Student: The target is a Spo0A C-terminal domain-containing protein from Lachnospiraceae: MTLEEVLMEVHYLKSYKGYPCLVSCVKRVVEDETRLCEIRKRVYLPVAEEQGIKLQNLEKNLRTVRDVFQMRGGIKMLEKHLGGKHEFFIYPRELIEALADCITNE

The starting antibody Fv is: VH: QVQLVESGPEMRKPGESLKISCKTSGYTFKKYYIAWVRQLPGKGLQWMGIINLDTGKARYHPSVQGHVTMSTDSSLTTAYLQWSSLKASDTGIYYCARNRLRRSIPSLLGSWGQGTLVTVSS VL: DIQLTQSPDSLAVSLGERATINCKSSQSLLLSSVELNALAWYQHKSGQPPKLLFFWASRRASGVSDRFSGSGSGTDFTLTIDNLQAEDVALYYCQHYLRPPSNFGQGTKLEIK

How does it sit?

Tutor: It has no reliably predicted placement. All structures and outcomes here are computed, and none comes from an experiment. Numbering runs sequentially along each chain, with HC for heavy and LC for light.

Student: What about W to L at position 56, in LC CDR2?

Tutor: With placement unsettled, W56 has no known partner. The candidate ranks lower and stays unplaced, so contacts offer no explanation.

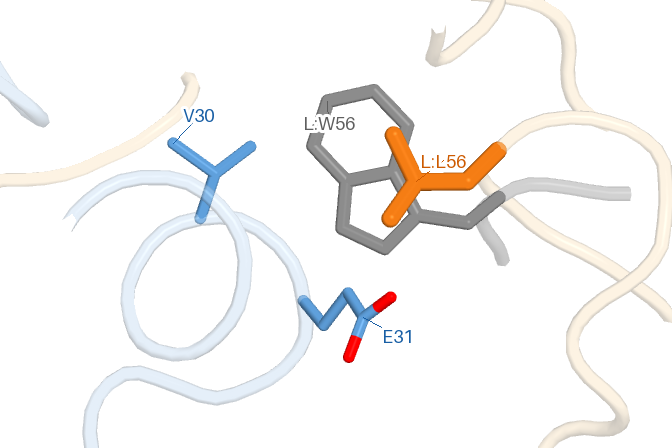
LC W to L at position 56 near target V30 and E31, with the old side chain gray, the new orange and the target blue. Throughout, dashed lines are the polar contacts of just the one model drawn; some don't hold up in repeat predictions, and the text doesn't count them.

Student: And I to S at position 105, in HC CDR3?

Tutor: I105 also has no known partner. This ranks higher and becomes the best design so far. Serine makes no steady contact, but shedding a greasy side chain may help the loop settle.

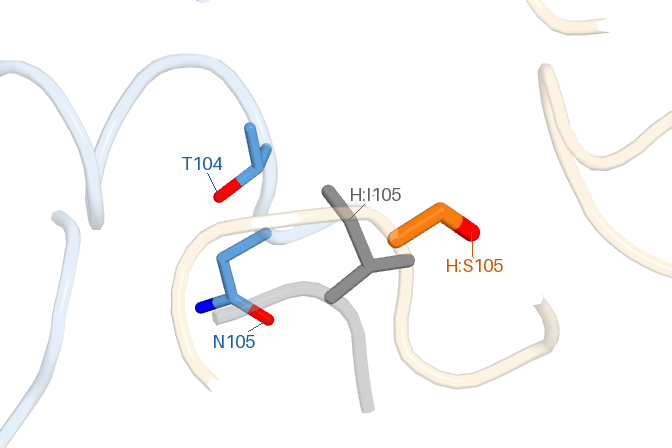
HC I to S at position 105, with target T104 and N105.

Student: Take HC L to R at position 101 with LC R to K at position 59.

Tutor: L101 rests against target E33, while R59 pairs with E31 near the like-charged R35. The pair is predicted to be helpful and is kept. The binder shifts: R101 grazes E33 and T104, and K59 retains the salt bridge. HC R103 and LC W56 gain hydrogen bonds to target N105 and E31, though R103 leaves E33 and T104. Neither edit can be credited alone.

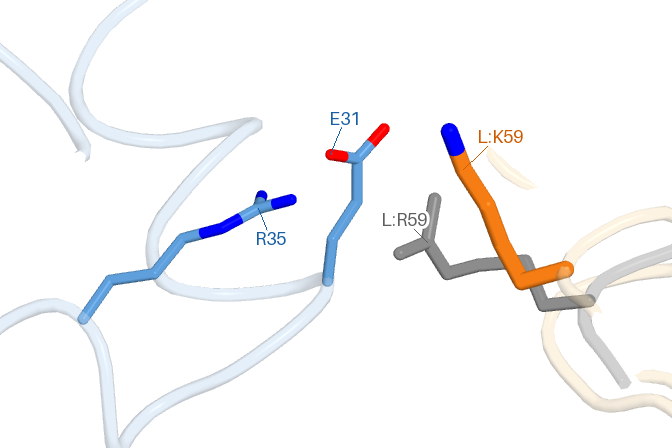
LC R to K at position 59, with target E31 and R35.

Student: What of HC R to K at position 102 and R to F at position 103?

Tutor: R102 lies against target E33; R103 touches D101 and bonds to N105 through its backbone. The candidate ranks far lower, with no dependable placement. These acidic neighbors may favor arginines, but the edits' effects cannot be separated.

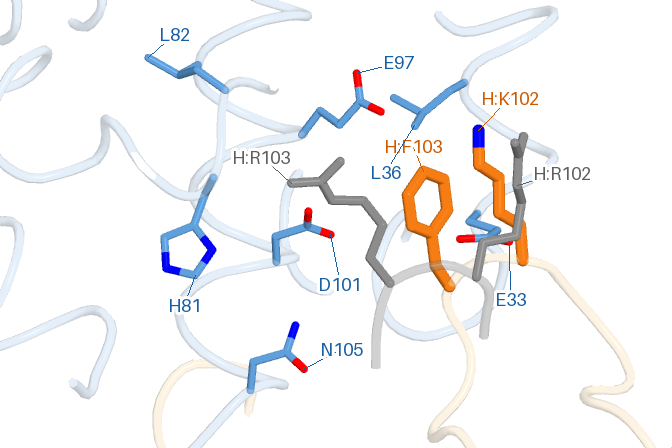
HC R to K at position 102 and R to F at position 103, laid onto the earlier pose, with target E33, D101 and N105.

Student: And HC S to K at position 104 with S to L at position 105?

Tutor: S104 hydrogen-bonds to the backbone of target T104, and S105 brushes N105. Together the edits are predicted to be very harmful. The placement becomes uncertain, perhaps because one or both larger side chains crowd the loop.

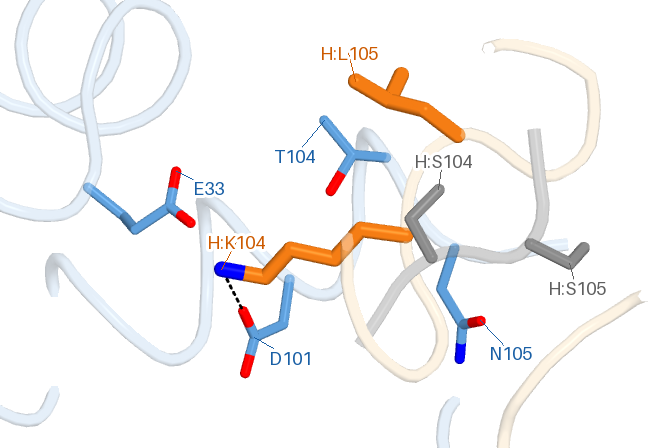
HC S to K at position 104 and S to L at position 105, with target T104 and N105.

Student: How about LC V to L at position 34 and R to Q at position 99?

Tutor: V34, in CDR1, nestles against target V26, K27 and I103; R99, in CDR3, skims E106. This ranks far lower and has no clear pose. Leucine may fit poorly, or the lost charge may matter.

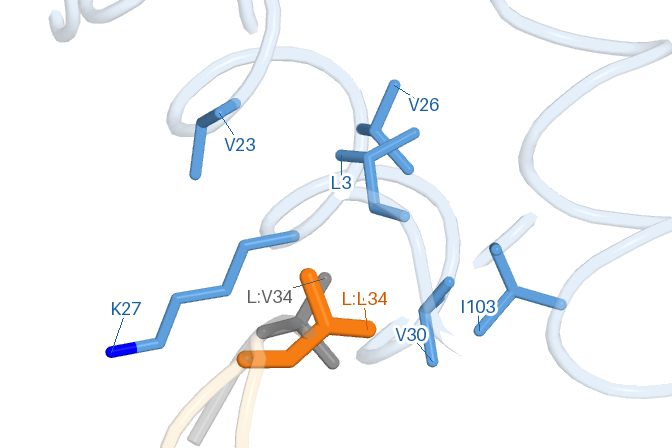
LC V to L at position 34, with target V26, K27 and I103.

Student: Suppose HC takes R to F at position 102.

Tutor: That replaces the arginine against target E33, and it ranks lower. The binder moves, F102 only grazes its neighbors, and LC contacts with I103 and K27 disappear. A neutral ring probably suits this acidic patch less well.

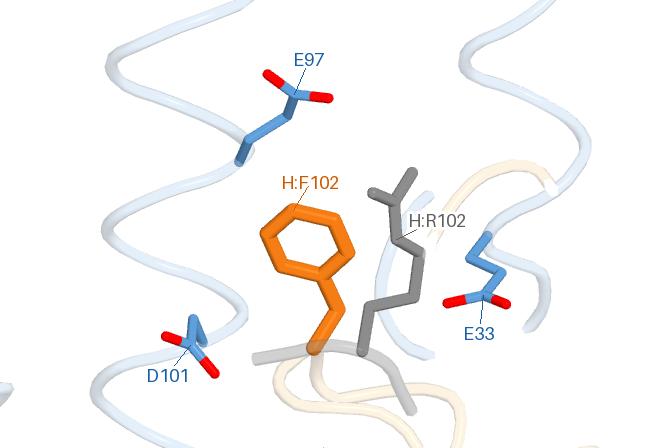
HC R to F at position 102, with the old binder laid onto the new pose, near target E33, E97 and D101.

Student: What does LC S to I at position 33 do?

Tutor: S33 touches target L3 and hydrogen-bonds to its backbone. The edit is predicted to be harmless, ranking about level, and is not kept. Isoleucine contacts L3, E4 and V23, but that backbone bond goes, as does LC W56's bond to E31. Gains and losses seem to cancel.

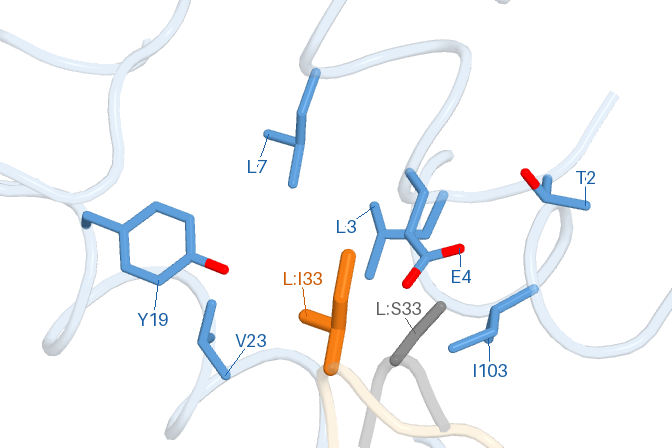
LC S to I at position 33, with target L3, E4 and V23.

Student: And HC L to I at position 108?

Tutor: L108 has no steady target contact. The candidate ranks lower. Isoleucine has none either, yet contacts with target N105, V26 and E31 are lost elsewhere, suggesting an indirect effect on loop shape.

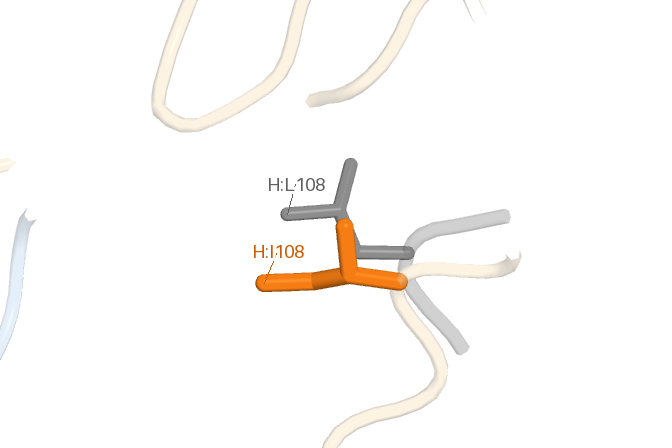
HC L to I at position 108, with no target residue close enough to draw.

Student: What about HC R to G at position 103?

Tutor: R103 meets target D101 and N105. Removing its side chain is predicted to be harmful. Glycine scarcely reaches D101 and T104, and the binder shifts, although HC R100 gains a salt bridge with E33. Arginine's reach and charge likely matter here.

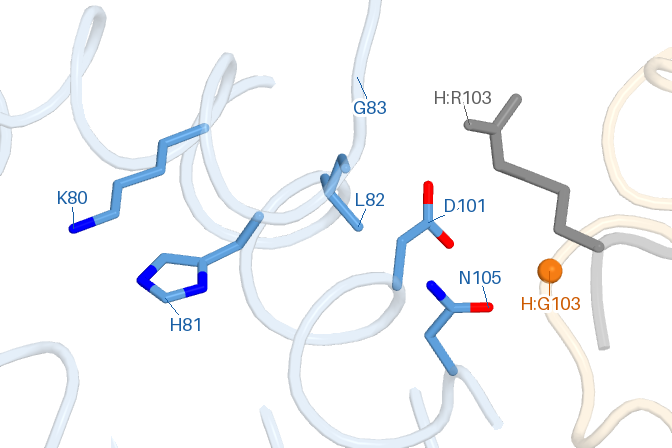
HC R to G at position 103, with target D101 and N105.

Student: And HC R to D at position 102?

Tutor: Again the arginine starts against target E33. This ranks lower. Aspartate puts negative charge beside that glutamate, and repulsion plausibly explains the shifted pose and lost bonds to N105 and E31.

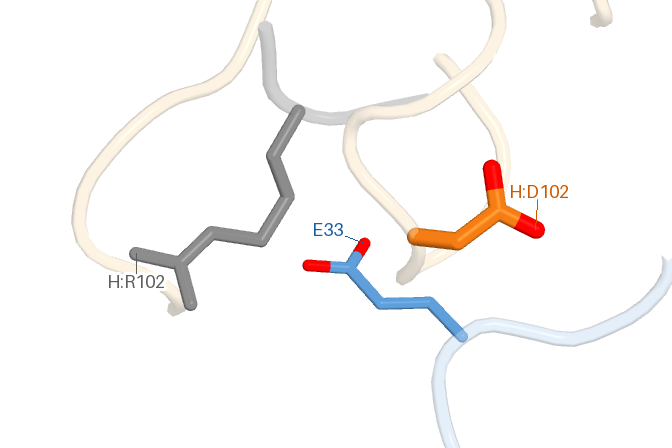
HC R to D at position 102, with the old binder laid onto the new pose, near target E33.

Student: How does LC L to P at position 36 fare?

Tutor: L36 lies across target K27, V30 and E31. The candidate ranks far lower, and no pose is dependable. Proline probably sacrifices that packing and constrains CDR1's backbone.

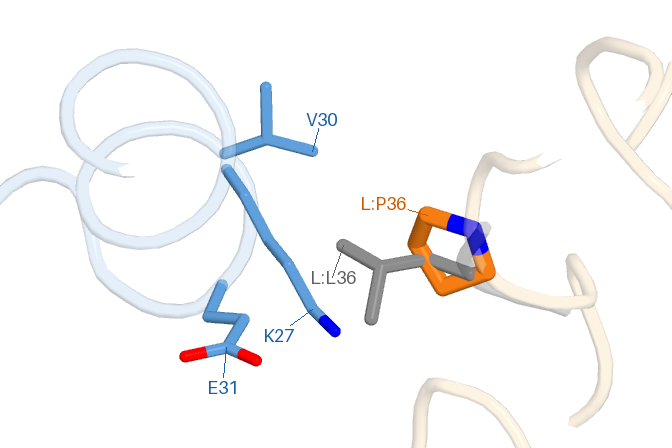
LC L to P at position 36, laid onto the earlier pose, with target K27, V30 and E31.

Student: Consider HC R to I at position 102 with LC S to G at position 33.

Tutor: Their partners are target E33 and L3, respectively. The combination ranks lower. In a shifted pose, I102 has no steady contact and G33 only brushes V23. Either loss could be responsible.

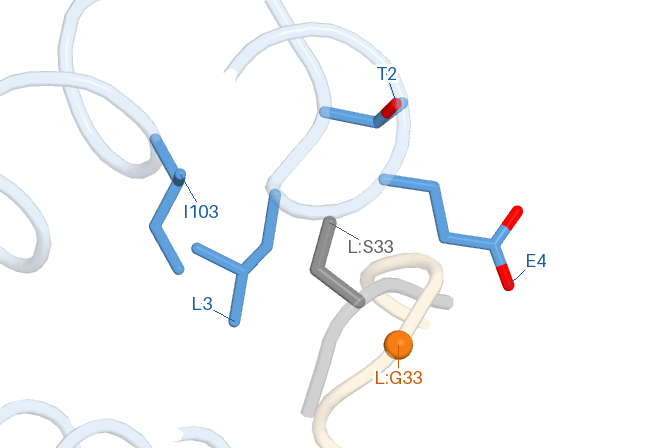
LC S to G at position 33, with target L3 and E4.

Student: What about P to S at position 100, in LC CDR3?

Tutor: P100 has no steady partner. The candidate ranks higher, becoming the best design so far. Serine hydrogen-bonds to target E106 through both backbone and side chain, and HC P106 now touches E106 too. Proline lacks a hydroxyl and a backbone NH, which likely explains the gain.

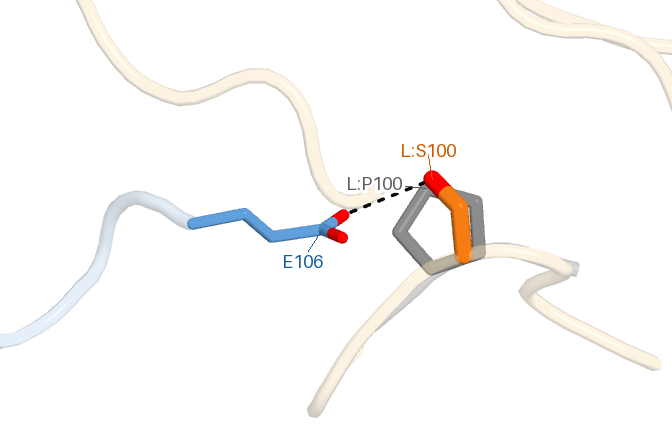
LC P to S at position 100, with target E106.

Student: And HC R to Y at position 100?

Tutor: R100 only skims target E33. The edit is predicted to be harmful. Tyrosine finds no steady partner; its neighbors gain contacts with E33, but HC S104 and P106 lose theirs with T104 and E106. The arginine may help position the loop.

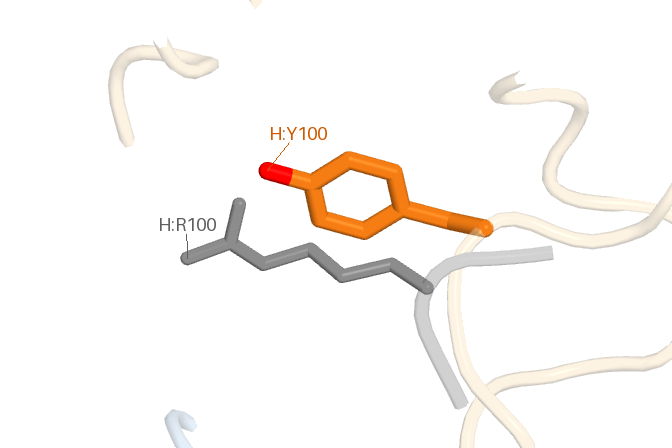
HC R to Y at position 100, with no target residue close enough to draw.

Student: What happens with HC P to F at position 106?

Tutor: P106 rests on target E106. This ranks far higher and is carried forward. Phenylalanine lies against T104 and N105, HC R102 gains a salt bridge with E33, and HC S105 bonds to E106's backbone, though LC K59 loses its bridge to E31. A broad ring and a freer backbone may seat the whole loop better.

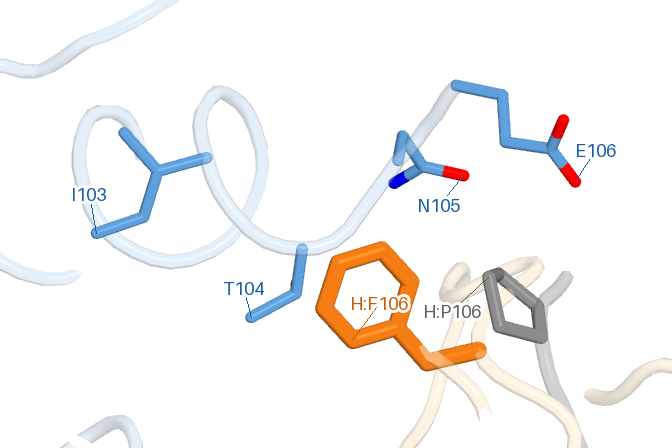
HC P to F at position 106, with target T104, N105 and E106.

Student: And HC S to Q at position 104?

Tutor: S104 touches target T104 and bonds to its backbone. The candidate ranks far lower. Glutamine keeps the touch but loses the bond, while HC R101 and R102 lose bonds to V30 and E33. The longer side chain probably displaces the loop.

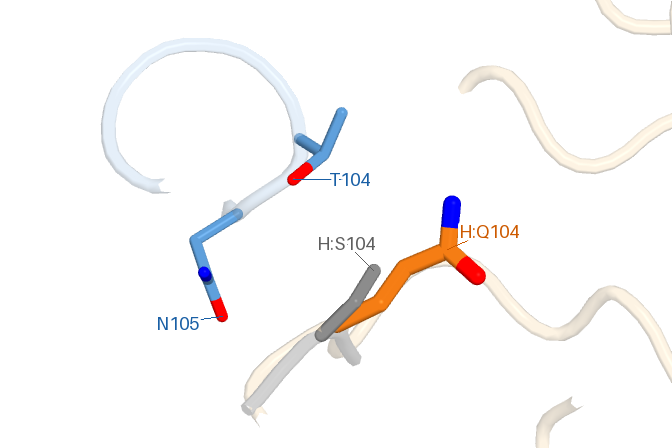
HC S to Q at position 104, with target T104 and N105.

Student: Which design is best overall?

Tutor: The one carrying HC R101, S105 and F106 with LC K59 and S100. It ranks far higher than the start and has a confidently predicted interface: VH: QVQLVESGPEMRKPGESLKISCKTSGYTFKKYYIAWVRQLPGKGLQWMGIINLDTGKARYHPSVQGHVTMSTDSSLTTAYLQWSSLKASDTGIYYCARNRRRRSSFSLLGSWGQGTLVTVSS VL: DIQLTQSPDSLAVSLGERATINCKSSQSLLLSSVELNALAWYQHKSGQPPKLLFFWASKRASGVSDRFSGSGSGTDFTLTIDNLQAEDVALYYCQHYLRSPSNFGQGTKLEIK

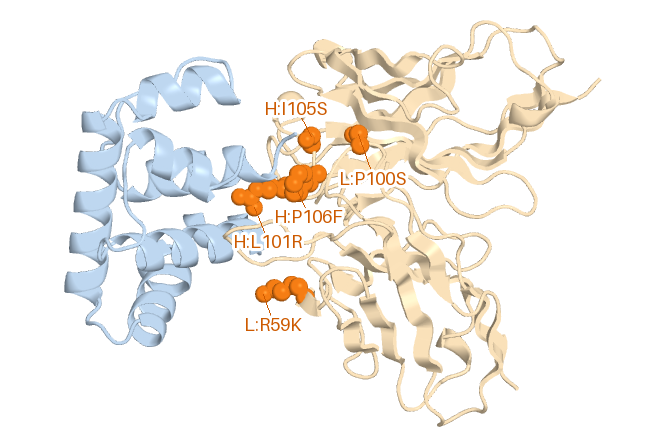
The final complex, with the target pale blue, the binder pale orange and side chains changed from the start as orange spheres.

Student: So what does this target want?

Tutor: The predictions favor an arginine-rich HC CDR3. R102 and R103 pair with the acidic patch of target E33, E97 and D101, while R101 bonds to T104 and the backbone of V29 and V30. Small serines at HC 104 and 105 and a ring at 106 fit the target's tail, where E106 takes a salt bridge from HC R59 and hydrogen bonds from LC S100. Hydrophobic LC V34, L36 and W56 cover the helical surface around target V26, K27, V30 and I103.

The predictions disfavor neutral or acidic replacements for the CDR3 arginines, longer side chains at HC 104 and proline at LC 36. Even HC L108, with no steady target contact, appears best left alone.